A nanobody against an ArpU family regulator from Listeria seeligeri

The surface covered by the nanobody comprised helical segments and an adjoining loop of the target, an ArpU family phage packaging/lysis transcriptional regulator from Listeria seeligeri. All structures and effects on binding were computed, not measured.

Target sequence: MNGFTEVLNGMDELQRLILIRCYIDGKRDMAIALETNYGIAQYKRIKRKSVIELATRVGVVVKKQFDEVS

Starting nanobody: QVQLVETGGGSVQAGDSLTLSCAASERLSSNFVMGWYRQVPGKEREPVAALHLRDGYINYADSVEGRFTISRDNAKNTMYLRMSSLKPEDTAVYYCAAKEILRWAELYVYWGQGTQVTVSS

A model of the two together, with the target as the first chain:
């Protein structure tokens, strides 16, 4: 959890906002699109990029931990 | 506080063009979405166009897409709405807005005083 929070805090501000609103606050996609003034298609593209970026950064953290043990 | 001042409203005939301007009292950070809303008496304010300062993304209402163009002059802290092929149904009070979305976006919207656009047949 703490490492996950650190990854979120290092991400782009818009990506972090969308991930928090969606996965922590439980808001529906249409609601987030409306509050951010994105069209639903553009919002979904940004969300997908945000999820991929999160997964990528989490993977880097895990690899560093393995390398440090070695 | 951010102050927004609209100019450029007026009366025109159907088919004409008109450009609205929105001058902000200070440079707005990339955390903002600037936009235009319009209101017909007895109806709720509706979004017309939005310009995201962070990435330049532009969103238009379906009713104006292809006819209206939003743009920005960063040096002058000024946003524009170029309205082409105007129709009588475009008659409304047009409001400039600036919305800070990267903190308490739902809580902080700055509005101008509005400018009347009237399109006659």
């Amino acid at each position: 959890m703490n490492g996950f929070t650190e990854v979120l805090n290092g991400m782009d501000e818009l990506q972090r906002l969308i991930l928090i609103r969606c996965y922590i606050d439980g808001k529906r996609d249409m609601a987030i699109a409306l509050e951010t003034n994105y069209g639903i298609a553009q919002y979904k593209r940004i969300k997908r990029k945000s999820v991929i970026e999160l997964a990528t950064r989490v993977g880097v953290v895990v690899k560093k931990q393995f390398d440090e043990v070695s | 506080q951010v102050q927004l001042v609209e100019t450029g409203g007026g009366s025109v005939q159907a088919g004409d063009s008109l450009t609205l301007s929105c001058a902000a009292s200070e440079r707005l950070s990339s955390n903002f979405v600037m936009g235009w809303y319009r209101q017909v008496p007895g109806k709720e304010r509706e979004p017309v166009a939005a310009l995201h300062l962070r990435d330049g993304y532009i969103n238009y209402a379906d009713s104006v897409e292809g006819r209206f163009t939003i743009s920005r002059d960063n040096a002058k802290n000024t946003m524009y709405l170029r309205m082409s092929s105007l129709k009588p149904e475009d008659t409304a009070v047009y409001y400039c807005a600036a919305k800070e979305i990267l903190r308490w976006a739902e809580l902080y919207v700055y509005w101008g005083q509005g400018t009347q656009v009237t399109v006659s047949s």

Residues were numbered sequentially along each chain, not by an antibody convention, and belong to the nanobody unless marked as the target's. Each step modified the template, the best design up to that point. The first template, the starting nanobody, could not be placed reliably on the target.

In step 1, V33L in CDR1 and D55N in CDR2 made predicted binding weaker. Neither template nor variant had a dependable pose, so contacts could not explain the decline.

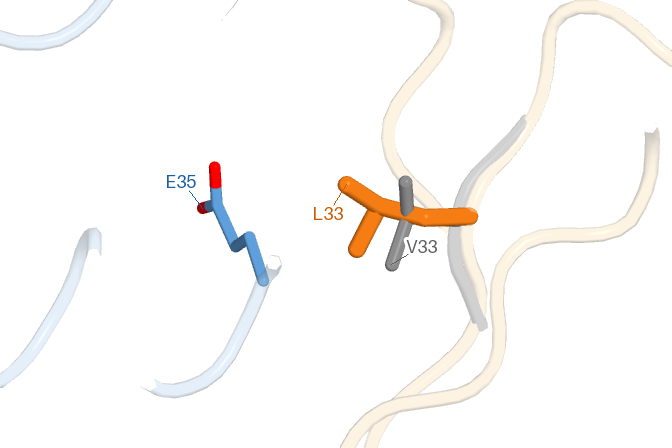
V33L near target E35, with the earlier binder overlaid on the new pose, the old side chain gray, the new one orange and the target residue blue. Only one of the repeated predictions is pictured each time, with dashes for its possible hydrogen bonds; the text follows the consensus of the predictions, so the two can differ.

Step 2 combined A50K, R54K and D55E in CDR2, and computed binding went down. The set added a positive charge and lengthened an acidic side chain, but the pose remained too uncertain to interpret.

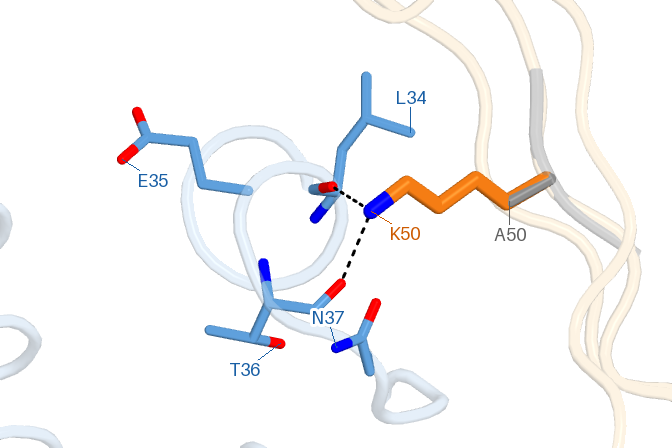
A50K, overlaid near target L34, E35, T36 and N37.

In step 3, Y57K in CDR2 was computed to be favorable. The nanobody now adopted a defined pose, with K57 lying against target Y38 and Q42. Lysine's long aliphatic stem can rest on an aromatic ring, but without an earlier pose its advantage over tyrosine was unexplained. This variant became the template.

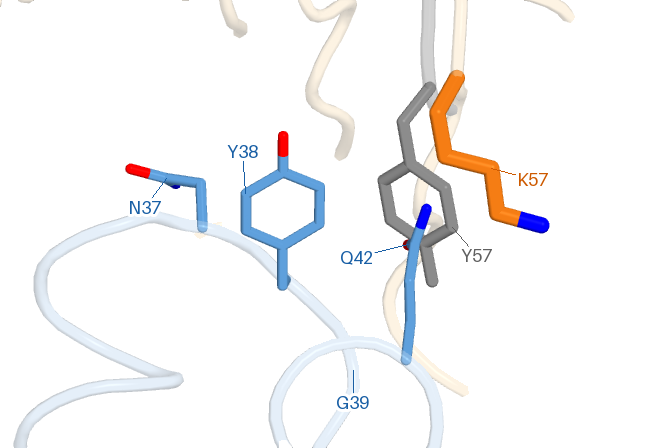
Y57K beside target N37, Y38, G39 and Q42.

Step 4 introduced V33Q, R54K and K57S, and predicted binding was much weaker. In the template, V33 grazed target T36 and N37, while R54 formed a salt bridge with target D12 and rested on target L14. The variant had no reliable placement. Serine may have been too short to replace the K57 packing, although no substitution was isolated.

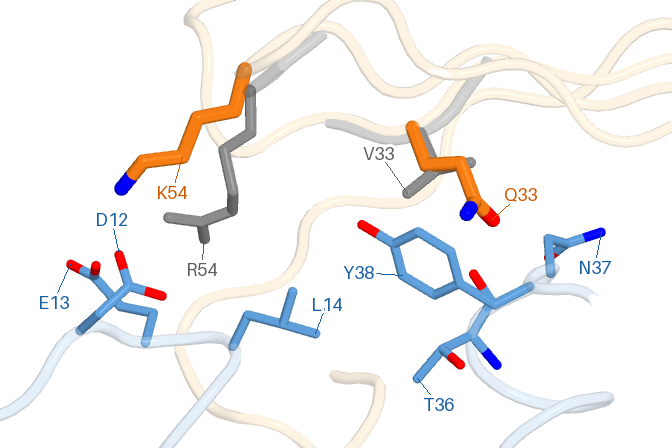
V33Q and R54K, overlaid near target D12, L14, T36 and N37.

With N59Q, I101W and L107R in step 5, computed binding fell sharply. N59 had contacted target Y38; in CDR3, I101 had lain against target E13 and L14, and L107 against target L17 and E35. The pose became uncertain, possibly because a bulky ring or a charge suited the target's leucines poorly.

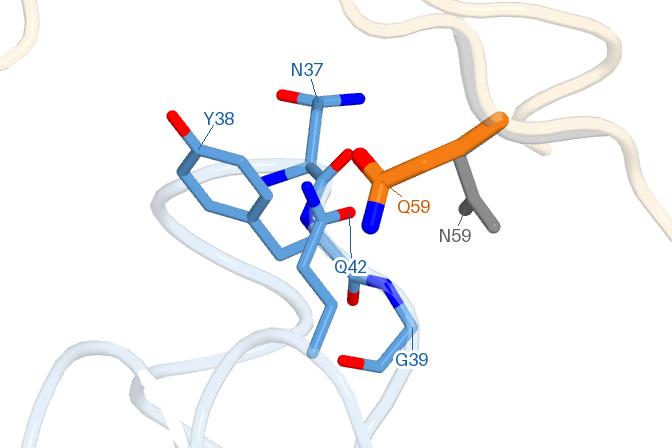
N59Q, overlaid near target N37, Y38, G39 and Q42.

Step 6 paired N31S with I101G and was computed to be strongly unfavorable. N31 had only brushed target E13, whereas glycine removed the whole side chain that covered target E13 and L14. I101G was therefore the likelier reason that no clear pose remained.

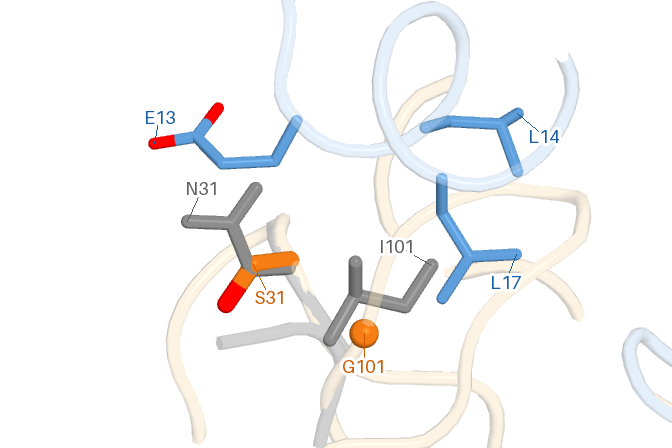
I101G and N31S, overlaid near target E13, L14 and L17.

In step 7, R54S, K57Y and W104G made predicted binding much stronger. S54 gave up the salt bridge to target D12 and only grazed target Y38, and the restored Y57 lay against target Y38 and Q42. W104 had contacted target L8, N9, R16 and I20, whereas G104 had no lasting partner. Its neighbor R103 gained a hydrogen bond to the backbone of target N9 and contact with target E13. Removing two large side chains may have let the loops settle better, but their separate effects were unknown. All three substitutions entered the template.

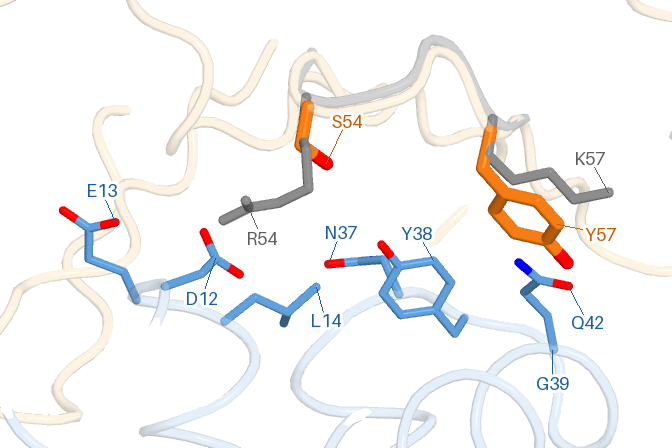
K57Y and R54S with target D12, L14, Y38 and Q42.

Step 8 tested S54E and A105P, and computed binding dropped steeply. S54 had made little contact, but A105 had nestled against target L17 and I20 and hydrogen-bonded through its backbone to target R21. Proline restricts the backbone and lacks an amide hydrogen, which could explain why the pose was lost, though the added charge may also have mattered.

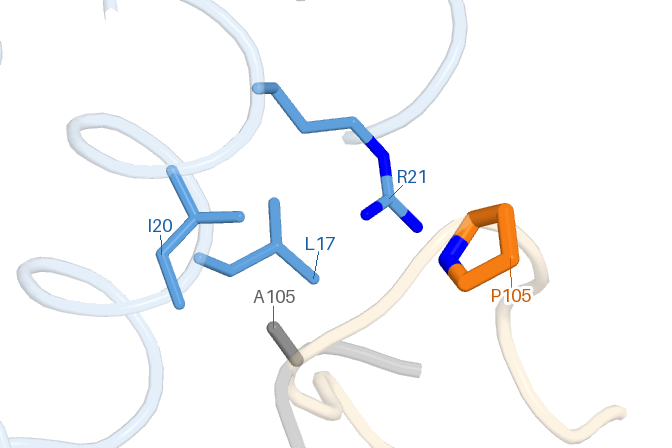
A105P, overlaid near target L17, I20 and R21.

H52Y and A105W, in step 9, gave far weaker predicted binding. H52 in CDR2 had hydrogen-bonded to the backbone of target T36 and N37 and lain against target N37 and Y38. Both substitutions enlarged residues already touching the target, so crowding plausibly accounted for the unresolved pose.

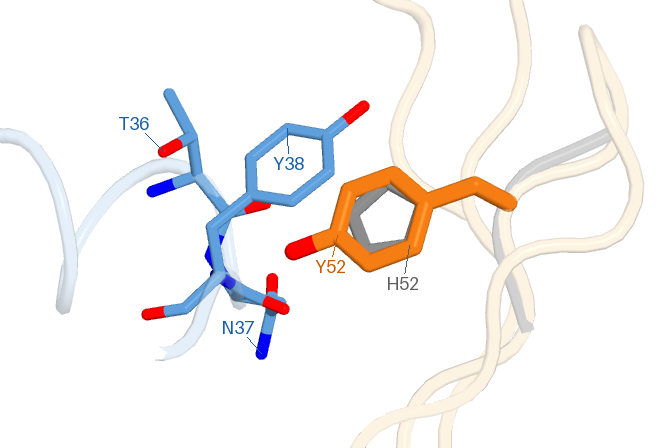
H52Y, overlaid near target T36, N37 and Y38.

In step 10, L107P alone was computed to be highly unfavorable. The leucine had spanned target L17 and E35, and the variant could not be placed with confidence. Lost nonpolar contact, a distorted CDR3 backbone or both could have been responsible.

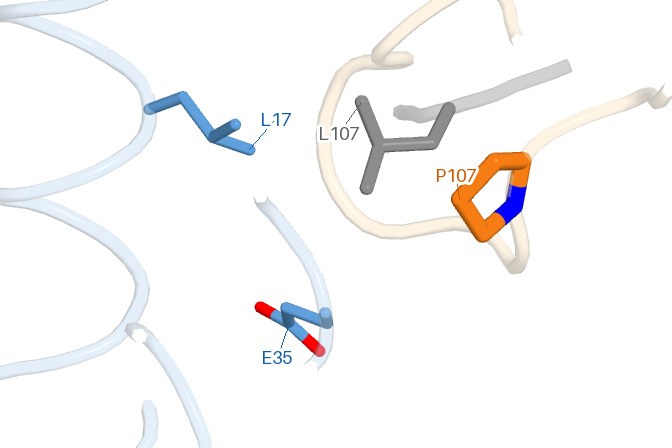
L107P beside target L17 and E35.

Step 11 combined H52T with L107D, and computed binding went down greatly. No dependable pose survived. Threonine probably could not reach the target backbone as histidine had, and aspartate would have put a negative charge beside target L17 and the acidic target E35.

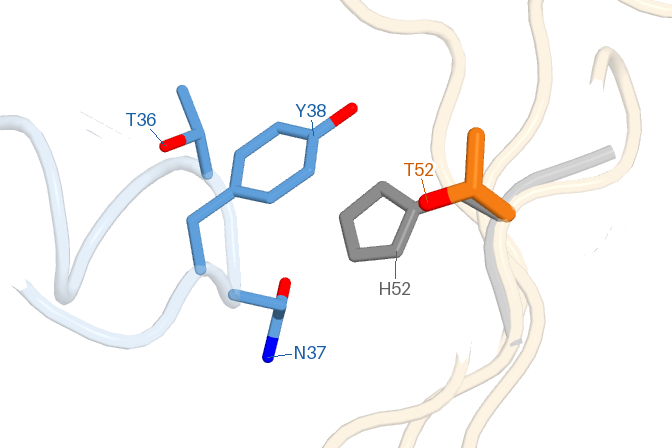
H52T, overlaid near target T36, N37 and Y38.

In step 12, S30R and N31F in CDR1 raised computed binding. Neither position held a persistent contact before or after, but the adjacent F32 gained packing against target L14, T36 and Y38. Meanwhile, H52 lost its hydrogen bond to the backbone of target N37, and R103 lost its contacts with target N9 and E13. The benefit seemed indirect, perhaps from a repositioned CDR1. Both substitutions were carried forward.

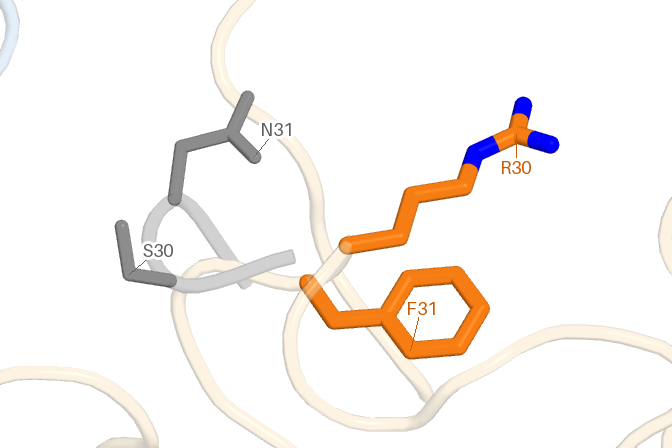
N31F and S30R in overlay, with no target residue close enough to draw.

Step 13 introduced L53M, I58T and Y108K and left predicted binding essentially unchanged. None of these positions engaged the target steadily in either design. D55 lost a hydrogen bond to target Y38 and L107 lost contact with target T36, without evident net cost. The template was retained.

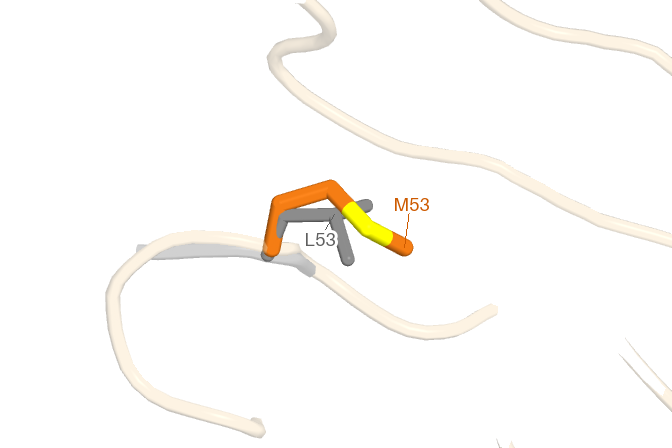
L53M, with no target residue close enough to draw.

Y57N, L102F and A105L, in step 14, were computed to be unfavorable. N57 still touched target Y38 but lacked the tyrosine's contact with target Q42 and its hydrogen bond to the backbone of target G39. Position 102 lost a marginal contact with target R16, and L105 only skimmed target L17 and I20, where alanine had packed. New hydrogen bonds from the backbone of R103 and G104 to target R16 and L17, respectively, apparently did not compensate.

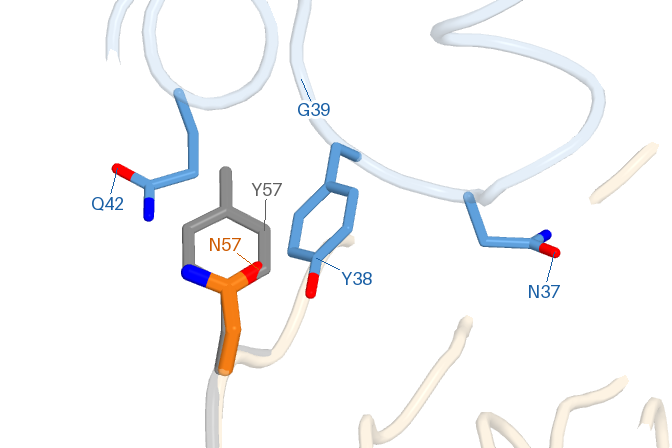
Y57N beside target N37, Y38, G39 and Q42.

In step 15, H52F alone made predicted binding much weaker. Phenylalanine kept an aromatic ring but could not reproduce the hydrogen bond to the backbone of target T36, and the pose became unreliable. This suggested that the site needed a compact polar group.

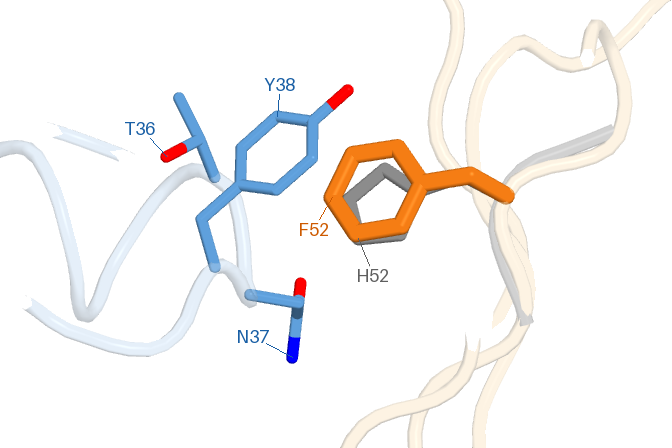
H52F, overlaid near target T36, N37 and Y38.

Step 16 paired Y57F with K99H, and computed binding fell a long way. Y57F removed the hydroxyl that probably bonded to the backbone of target G39. K99 in CDR3 had hydrogen-bonded to target N37 and the backbone of target E35, which the shorter histidine might not reach. Either loss could have left the variant without a settled pose.

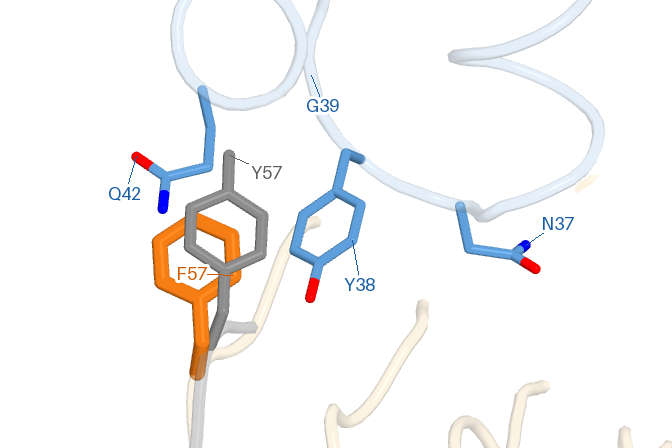
Y57F, overlaid near target N37, Y38, G39 and Q42.

V33T, in step 17, lowered computed binding. Threonine kept valine's packing against target N37 and added a hydrogen bond to it, but N59 lost its bond to that residue's backbone. The extra polar group may have disturbed an already well-satisfied network.

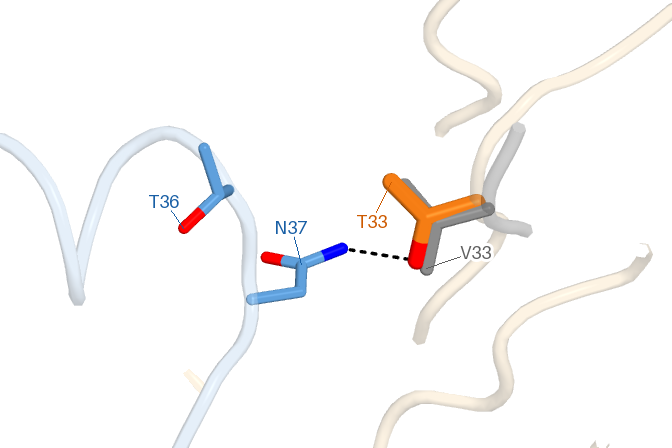
V33T beside target T36 and N37.

In step 18, N59Q and L107V gave weaker predicted binding. The longer Q59 lost the hydrogen bond to the backbone of target N37 and only brushed the loop. The shorter V107 kept target L17 and E35 but no longer reached target T36, and F32 lost contact with target Y38. Side-chain length appeared to matter at one or both positions.

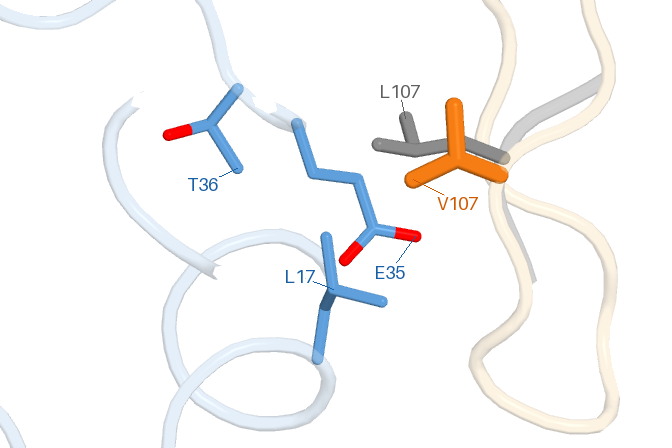
L107V beside target L17, E35 and T36.

Step 19 combined F32L, V33S and H52N and was computed to be unfavorable. L32 kept target T36 and Y38 but lost target L14. S33 added a hydrogen bond to target N37, and N52 bonded to the backbone of target T36 and N37. S54, D55 and Y57 gained contacts with the target loop, yet the hydrogen bonds from Y37, D55 and Y57 to target N37, Y38 and G39, respectively, disappeared. The new bonds seemingly did not repay these losses.

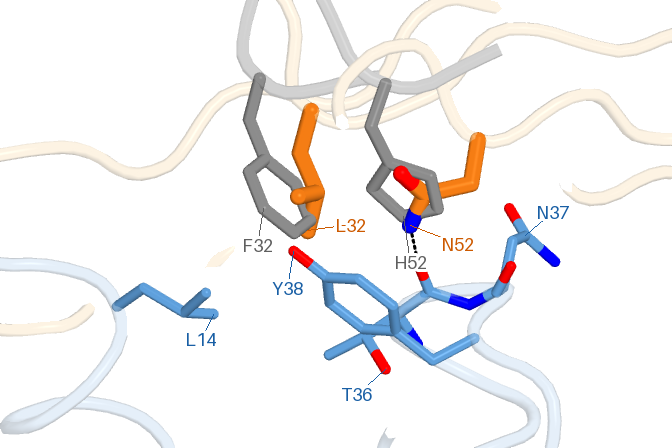
H52N and F32L with target L14, T36, N37 and Y38.

The best design was the template from step 12, which differed from the start by S30R, N31F, R54S and W104G. Its interface was modelled with confidence, and its predicted binding was far stronger than that of the starting nanobody.

Final sequence: QVQLVETGGGSVQAGDSLTLSCAASERLSRFFVMGWYRQVPGKEREPVAALHLSDGYINYADSVEGRFTISRDNAKNTMYLRMSSLKPEDTAVYYCAAKEILRGAELYVYWGQGTQVTVSS

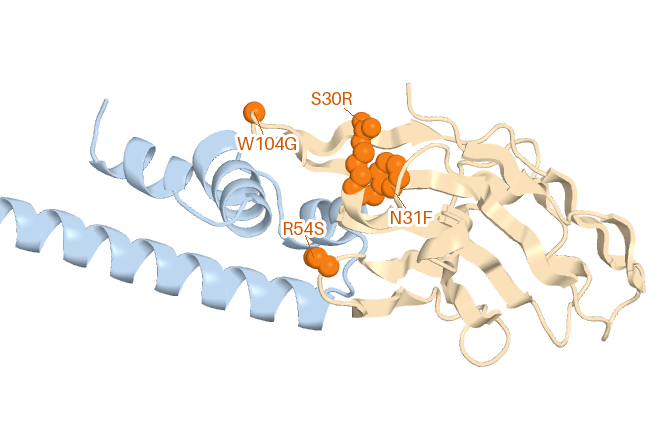
The final complex, with the target pale blue, the nanobody pale orange and side chains that differ from the start as orange spheres.

Overall, the predictions favored a binder that surrounded target T36 to G39 with precisely placed hydrogen bonds. Target N37 was central, bonded by framework Y37, N59 and K99 and flanked by the small nonpolar V33 and A50. Position 52 needed a compact polar side chain able to reach the target backbone, with histidine the best supported. D55 bonded to target Y38, and tyrosine at 57 supplied both packing and a backbone bond in the final context, although lysine had fared better in the starting one.

Around this network, the predictions favored nonpolar side chains of matched size on target L14, L17 and I20: aromatic F32, branched I101 and L107, and small A105. Small residues at 54 and 104 were favored as part of a combined change. The predictions argued against phenylalanine at 52, proline at 107 and a hydroxyl at 33 and, less certainly, against charge at 107, bulk or proline at 105, and glycine or tryptophan at 101. New hydrogen bonds did not improve predicted binding in the variants where they came at the expense of those from N59 or Y57 to the target loop.